Biochemist: How does a small protein cover a site where greasy aromatic rings lie beside charged side chains and exposed backbone? Our target is a bacterial HNH endonuclease: MPRISKRLRKRIAETSHFCCEYCQTAQETSGAQMHIEHIIPLSRGGRSTENNLCYSCAWCNSFKWAKTHGIDPESGKQTPLFHPRKQKWREHFRWSDNGTIIVGLTGVGRATVVTLQLNNEYIVPARRHWVEAGWHPPTLPKEK

The starting design is an 85-residue minibinder: MKMKKYSQKELAELESSYLDALNASGDDVRIPLDLGDRTVPVPGGVFYFMAANFVTNKASQGMIVEEAEEEQLKRFKALFKKKLQ

Predicted complex (target, then binder):
Amino acid sequence: MPRISKRLRKRIAETSHFCCEYCQTAQETSGAQMHIEHIIPLSRGGRSTENNLCYSCAWCNSFKWAKTHGIDPESGKQTPLFHPRKQKWREHFRWSDNGTIIVGLTGVGRATVVTLQLNNEYIVPARRHWVEAGWHPPTLPKEK
Amino acid sequence: MKMKKYSQKELAELESSYLDALNASGDDVRIPLDLGDRTVPVPGGVFYFMAANFVTNKASQGMIVEEAEEEQLKRFKALFKKKLQ
Repeated sequence: MPRISKRLRKRIAETSHFCCEYCQTAQETSGAQMHIEHIIPLSRGGRSTENNLCYSCAWCNSFKWAKTHGIDPESGKQTPLFHPRKQKWREHFRWSDNGTIIVGLTGVGRATVVTLQLNNEYIVPARRHWVEAGWHPPTLPKEK
Repeated sequence: MKMKKYSQKELAELESSYLDALNASGDDVRIPLDLGDRTVPVPGGVFYFMAANFVTNKASQGMIVEEAEEEQLKRFKALFKKKLQ
């Protein structure tokens, strides 16, 4: 029921530079539907405030759904997913394989890669094509 | 503005058709893109991946598929011109 204002939606999209804050997929090059995502879902007590909202692509939104945790494949432990408002992407993830693969650097990063399927069968080939075209990874002054 | 309501099945079939075209394109297939002042070869995979997302999304919002395809092509040309500069 809580409604997120158009002004807040615009600010979040602009602050993310119109890229998914989980996988860095750019809206412009992918054509993806983008969402204002509750990082902690309403069903788990999350609020519709800027510190709990991020910009996500349709795939990350769908794979994450209402989850806040996933399994770190290295440790086997249930681990919190990456939190775009509290954590820095570069501390938990890096690009590899010429920009086509996201590698998790921490338990949070690894759990997020697997749970949100950040290297799924459609996105990896798409990244390869974007890199070949000179469009990926995003090179604008984008910070989280 | 013309509006059309597509079923979830129709939207899924539309998305699948573009993803099939993406898979059929492979890494080596290029399509000719007419920029007005020149024609350039572009990776088919980039075009069809964008179509699978953009056209399906616009259709889900009520845009006629043909109109969404025209809009996607216009945006793709503008994107490519921008990136070439």

Structural biologist: It has to bury the nonpolar surface without leaving polar groups unsatisfied. Every structure and outcome here comes from computation, not measurement. Each step alters the running best and is compared with it.

Biochemist: What does K83V do?

Structural biologist: It ranks lower, so the start remains the running best. Binder Lys83, in helix 3, lies against target Trp135, and valine may be too short to replace it. The variant has no reliable pose to confirm that.

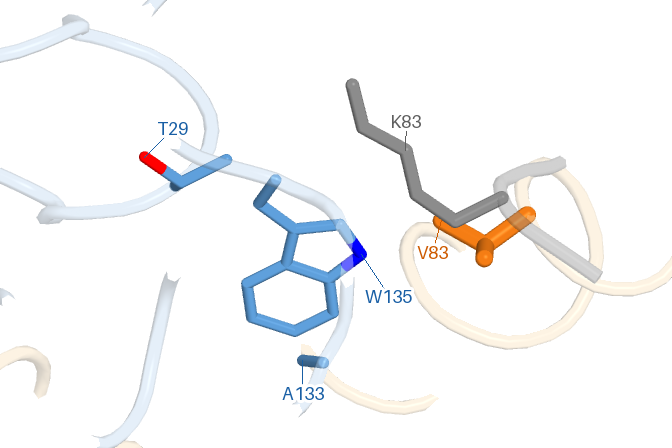
K83V near target Thr29, Ala133 and Trp135, with the old side chain gray, the new one orange and target residues blue. These views use one predicted model apiece and draw its polar contacts as dashes; the text follows the consensus of the predictions, so the two can differ.

Biochemist: And P43A+F54Y+K83L?

Structural biologist: That underperforms in silico and is dropped. Binder Pro43, in strand 2, grazes target His129 and Glu132; Phe54, in helix 2, hydrogen-bonds backbone to backbone with target Gly31; and Lys83 meets target Trp135. The variant cannot be placed confidently, leaving the cause open.

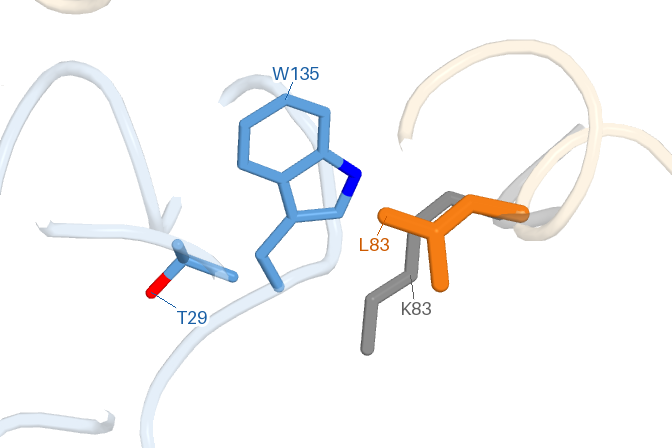
K83L beside target Thr29 and Trp135.

Biochemist: What about N53L?

Structural biologist: It is inferior by the score, so Asn53 stays. This helix 2 residue hydrogen-bonds to the backbone of target Ser30 and touches Gly31 and Ala32. Leucine's placement is uncertain, but a nonpolar side chain probably suits that exposed backbone poorly.

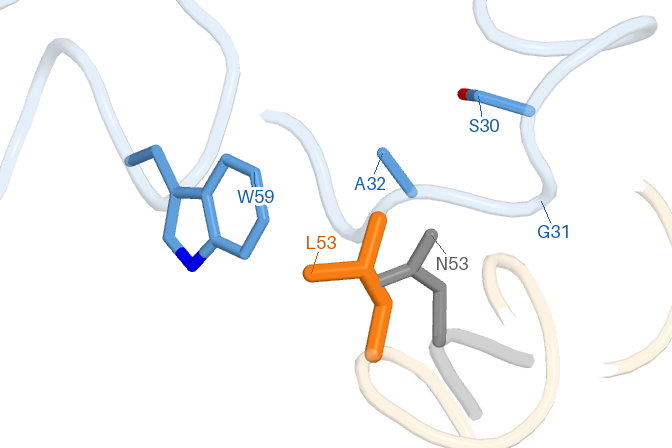
N53L with target Ser30, Gly31, Ala32 and Trp59.

Biochemist: How does M50S+F54Q+L79R fare?

Structural biologist: It ranks far lower and is discarded, with no dependable pose. Beforehand, binder Met50 in helix 2 touches target Ser30, Phe54 bonds to target Gly31, and Leu79 in helix 3 rests on target Glu28, Thr29 and Trp135. Making all three polar plausibly costs hydrophobic packing.

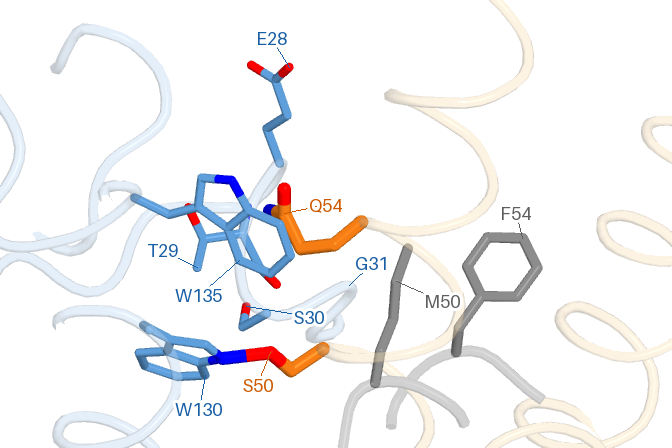
M50S+F54Q near target Thr29, Ser30, Gly31 and Trp130.

Biochemist: What happens with R75Y?

Structural biologist: It outperforms the start in silico and becomes the running best. Binder Arg75, in helix 3, has no steady partner, whereas Tyr75 hydrogen-bonds to the backbone of target Glu28. Binder Asn57 gains a hydrogen bond to target Gln33, and Lys83 a salt bridge to target Glu28, though Asn53 loses its bond to target Ser30. The benefit could come from the ring's fit or these wider adjustments.

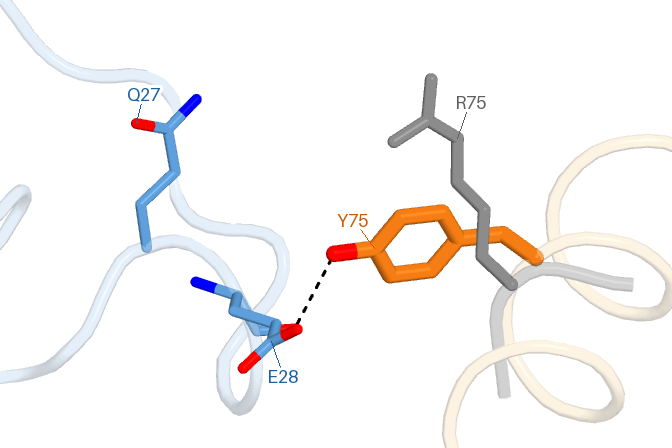
R75Y beside target Gln27 and Glu28.

Biochemist: And N23L?

Structural biologist: It is superior by the score and carries forward. Binder Asn23, in helix 1, touches target Tyr122; leucine keeps that contact and also reaches Glu121. A hydrocarbon side chain is probably a better neighbor for the ring.

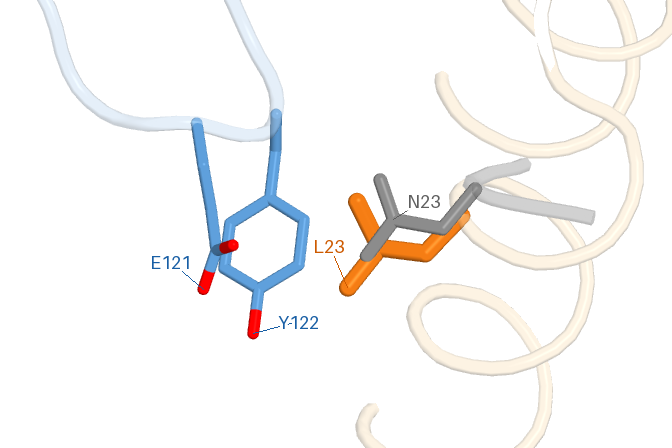
N23L with target Glu121 and Tyr122.

Biochemist: What comes of E15D+R30A+L79V?

Structural biologist: It underperforms badly in silico and is set aside. Binder Glu15, in helix 1, hydrogen-bonds to target Trp59; Arg30, in strand 1, brushes target His129; and Leu79 contacts target Glu28 and Trp135. Every replacement is shorter, so lost reach is plausible, but no trustworthy pose emerges.

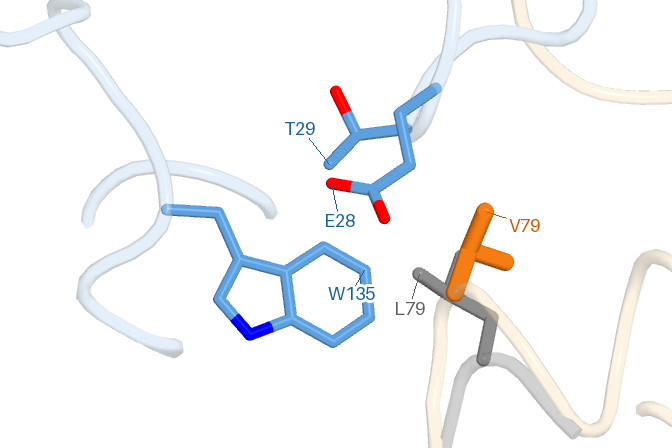
L79V overlaid on the earlier design's pose, near target Glu28, Thr29 and Trp135.

Biochemist: How about F49V+F80I?

Structural biologist: The pair ranks higher, and both are kept. Binder Phe49, in helix 2, contacts target Ser30, Trp59, Tyr122, Ile123, Ala126 and Trp130; valine retains only Ala126 and Trp130. In helix 3, Ile80 meets target Trp135 as Phe80 does. Binder Leu22, Leu23 and Val46 pick up target Ala126, Pro125 and Trp135, respectively. The interface may resettle, but the contacts don't clearly explain the gain, and neither change is isolated.

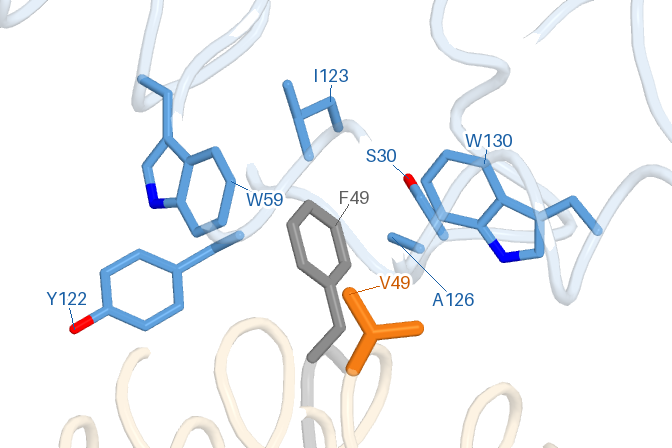
F49V among target Trp59, Tyr122, Ile123, Ala126 and Trp130.

Biochemist: What does S16Q do?

Structural biologist: It ranks about level, so Ser16 stays. This helix 1 serine has no consistent target contact, while glutamine hydrogen-bonds to target Tyr122. That bond may merely replace one with water.

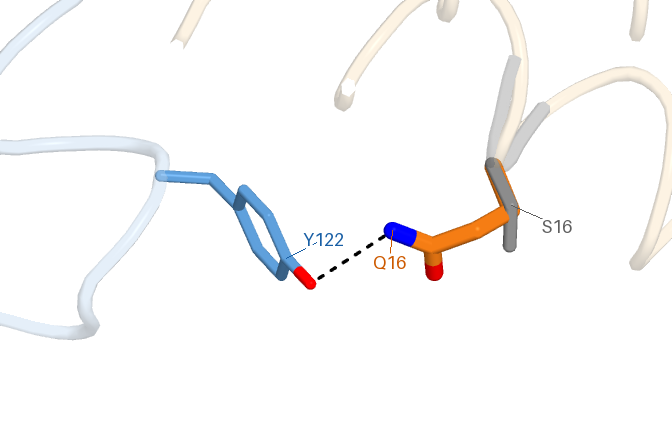
S16Q beside target Tyr122.

Biochemist: And E15P+D27E+M50G?

Structural biologist: That is far inferior by the score and goes no further. It alters binder Glu15, bonded to target Trp59; loop residue Asp27, salt-bridged to target Arg128; and Met50, lying on target Thr29 and Ser30. Proline and glycine can both destabilize helices, but without a credible pose that explanation is tentative.

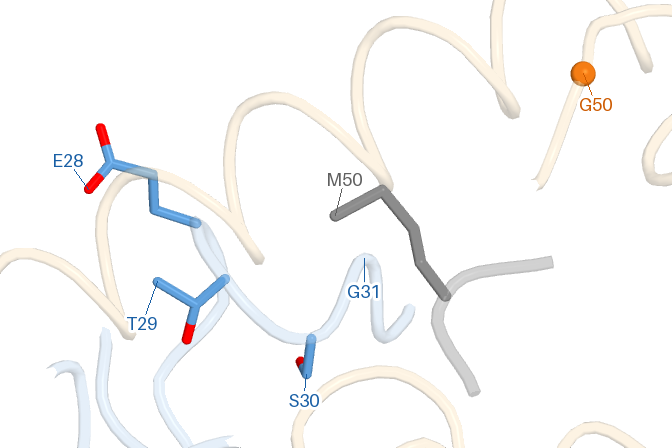
M50G overlaid on the earlier design's pose, near target Glu28, Thr29, Ser30 and Gly31.

Biochemist: Where does N57T land?

Structural biologist: It roughly ties by the score and isn't adopted. Binder Asn57, in helix 2, touches and hydrogen-bonds to target Gln33. Threonine keeps only the touch, suggesting the bond adds little.

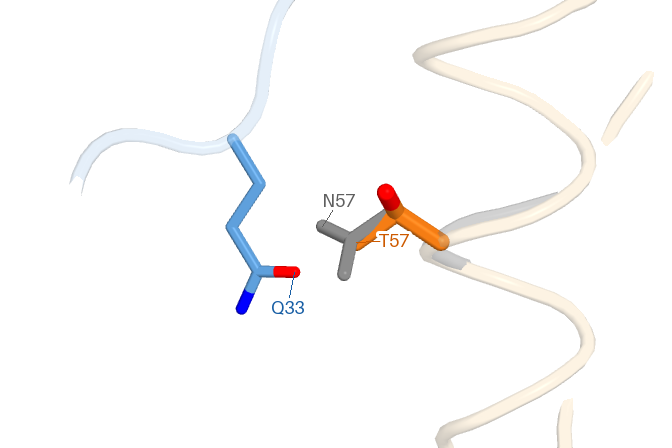
N57T beside target Gln33.

Biochemist: What about G45P+V49F+K82R?

Structural biologist: It outperforms the running best in silico and replaces it. In helix 2, binder Gly45 only skims target His129, whereas proline sits against both Pro125 and His129. Restored Phe49 again spans the target pocket lined by Trp59, Tyr122, Ile123 and Trp130. In helix 3, Arg82 preserves lysine's salt bridge to target Glu28. Fuller nonpolar packing may explain the gain, though the credit can't be divided.

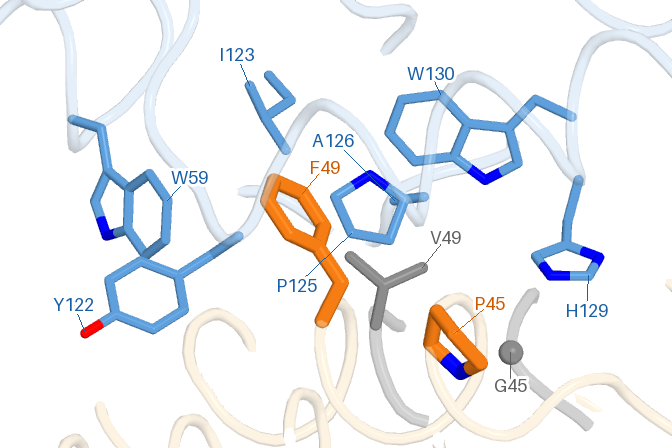
V49F+G45P with target Trp59, Tyr122, Pro125, His129 and Trp130.

Biochemist: And Y75F?

Structural biologist: The rank is essentially unchanged, and Tyr75 stays. Phenylalanine loses the hydrogen bond to target Glu28's backbone but lies against Glu28 and Gly31. The ring therefore seems more useful than the hydroxyl.

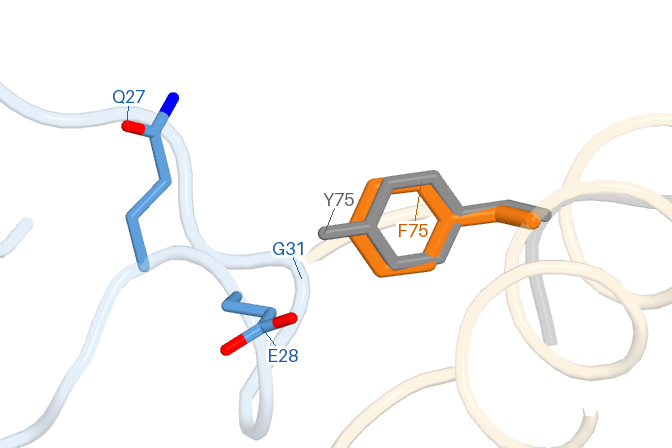
Y75F near target Gln27, Glu28 and Gly31.

Biochemist: How does N57H+Y75R+K83R compare?

Structural biologist: By the score it is inferior, so none is kept. Binder His57 and Arg83 preserve their predecessors' contacts with target Gln33, Glu28 and Trp135, but Arg75 loses hold of target Glu28 and Gly31. Binder Glu15 also loses its bond to target Trp59, while Asn53 gains bonds to target Trp59 and Ser30. The missing ring is the likeliest cause, given R75Y alone.

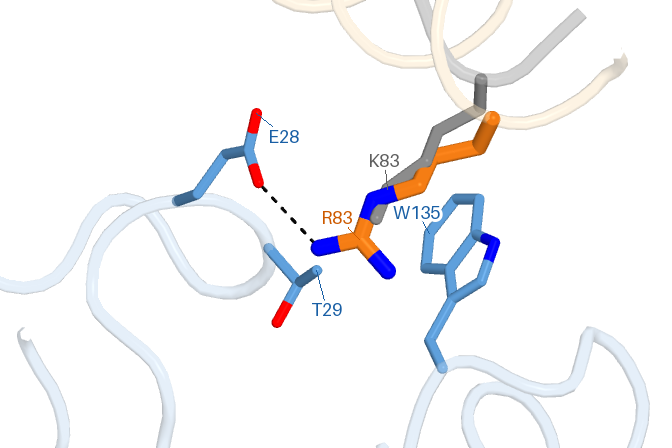
K83R with target Glu28, Thr29 and Trp135.

Biochemist: What happens with V46F+F49I?

Structural biologist: It ranks lower and is dropped. In helix 2, binder Val46 touches target His129 and Trp130; phenylalanine there meets Trp130 and Trp135. Binder Ile49 keeps target Trp59, Ile123 and Ala126 but gives up Ser30, Tyr122 and Trp130. A ring one helical turn away apparently doesn't substitute for Phe49.

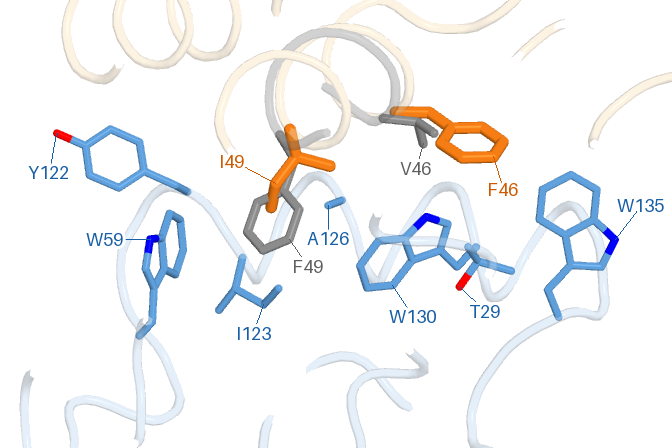
F49I+V46F among target Trp59, Tyr122, Ile123, Trp130 and Trp135.

Biochemist: And P45A+F49W+I80V?

Structural biologist: It underperforms in silico, leaving the running best in place. Binder Ala45 only brushes target Pro125 and His129, and Val80 hardly reaches target Trp135, where proline and isoleucine make fuller contact. Binder Trp49 keeps most of the pocket but trades target Trp59 for Thr25. Looser flanking contacts, an oversized ring or both could be responsible.

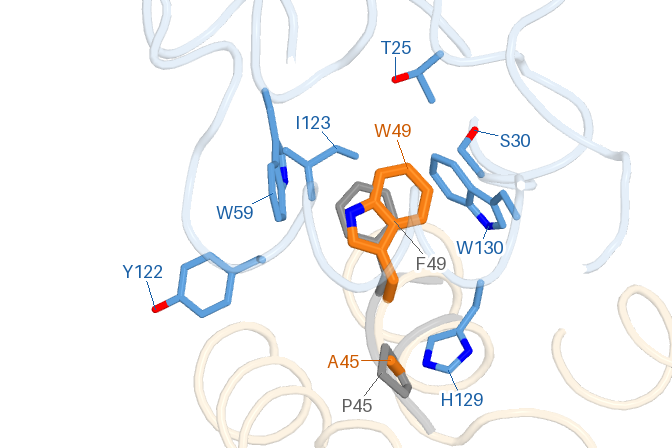
F49W+P45A near target Thr25, Trp59, Tyr122, His129 and Trp130.

Biochemist: What does L23P do?

Structural biologist: It ranks far lower, so Leu23 stays. Leucine rests on target Glu121 and Tyr122, while proline finds no lasting contact. Binder Leu22, Tyr75 and Leu79 also lose target Pro125, Gly31 and Thr29, respectively. Lacking a backbone amide hydrogen, proline probably distorts helix 1.

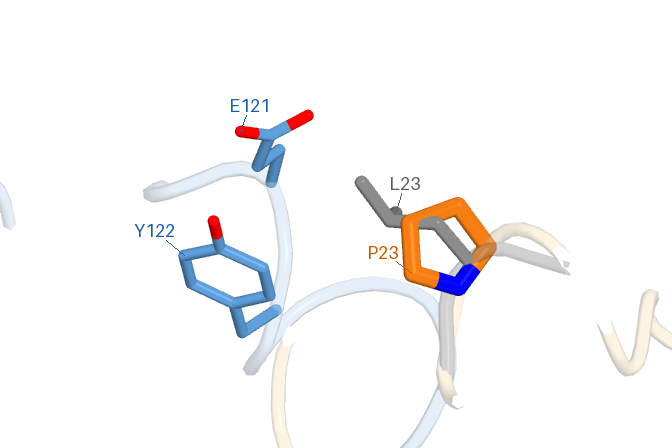
L23P beside target Glu121 and Tyr122.

Biochemist: Which design is best overall?

Structural biologist: The one carrying N23L+G45P+R75Y+F80I+K82R, with Phe49 as at the start. It ranks far higher than the starting design, and its interface is confidently predicted. Its sequence is: MKMKKYSQKELAELESSYLDALLASGDDVRIPLDLGDRTVPVPGPVFYFMAANFVTNKASQGMIVEEAEEEQLKYFKALIKRKLQ

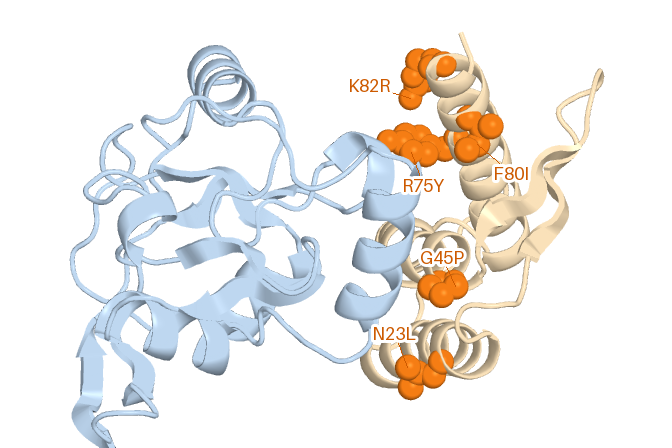
The whole final complex, with the target pale blue, the binder pale orange and side chains that differ from the start as orange spheres.

Biochemist: So what does this target want from a binder?

Structural biologist: The predictions favor a nonpolar center. Binder Phe49 fills the pocket between target Trp59, Tyr122 and Trp130, although valine is tolerated alongside F80I. Around it, binder Leu19, Leu22 and Leu23 cover target Tyr122, binder Pro45 and Val46 meet target His129, and binder Leu79 and Ile80 lie against target Trp135. Near target Gly31, the models favor binder Met50, a polar Asn53 and an aromatic ring at 75.

At the rim, the favored design pairs binder Asp27 with target Arg128, binder Glu15 with target Trp59, and long, basic Arg82 and Lys83 with target Glu28. Hydrogen bonds from binder positions 16, 57 and 75 make little predicted difference. The predictions argue against proline at 23, leucine at 53 and valine at 83, and, less certainly because those changes come in groups, against small or polar replacements at 50 and 79.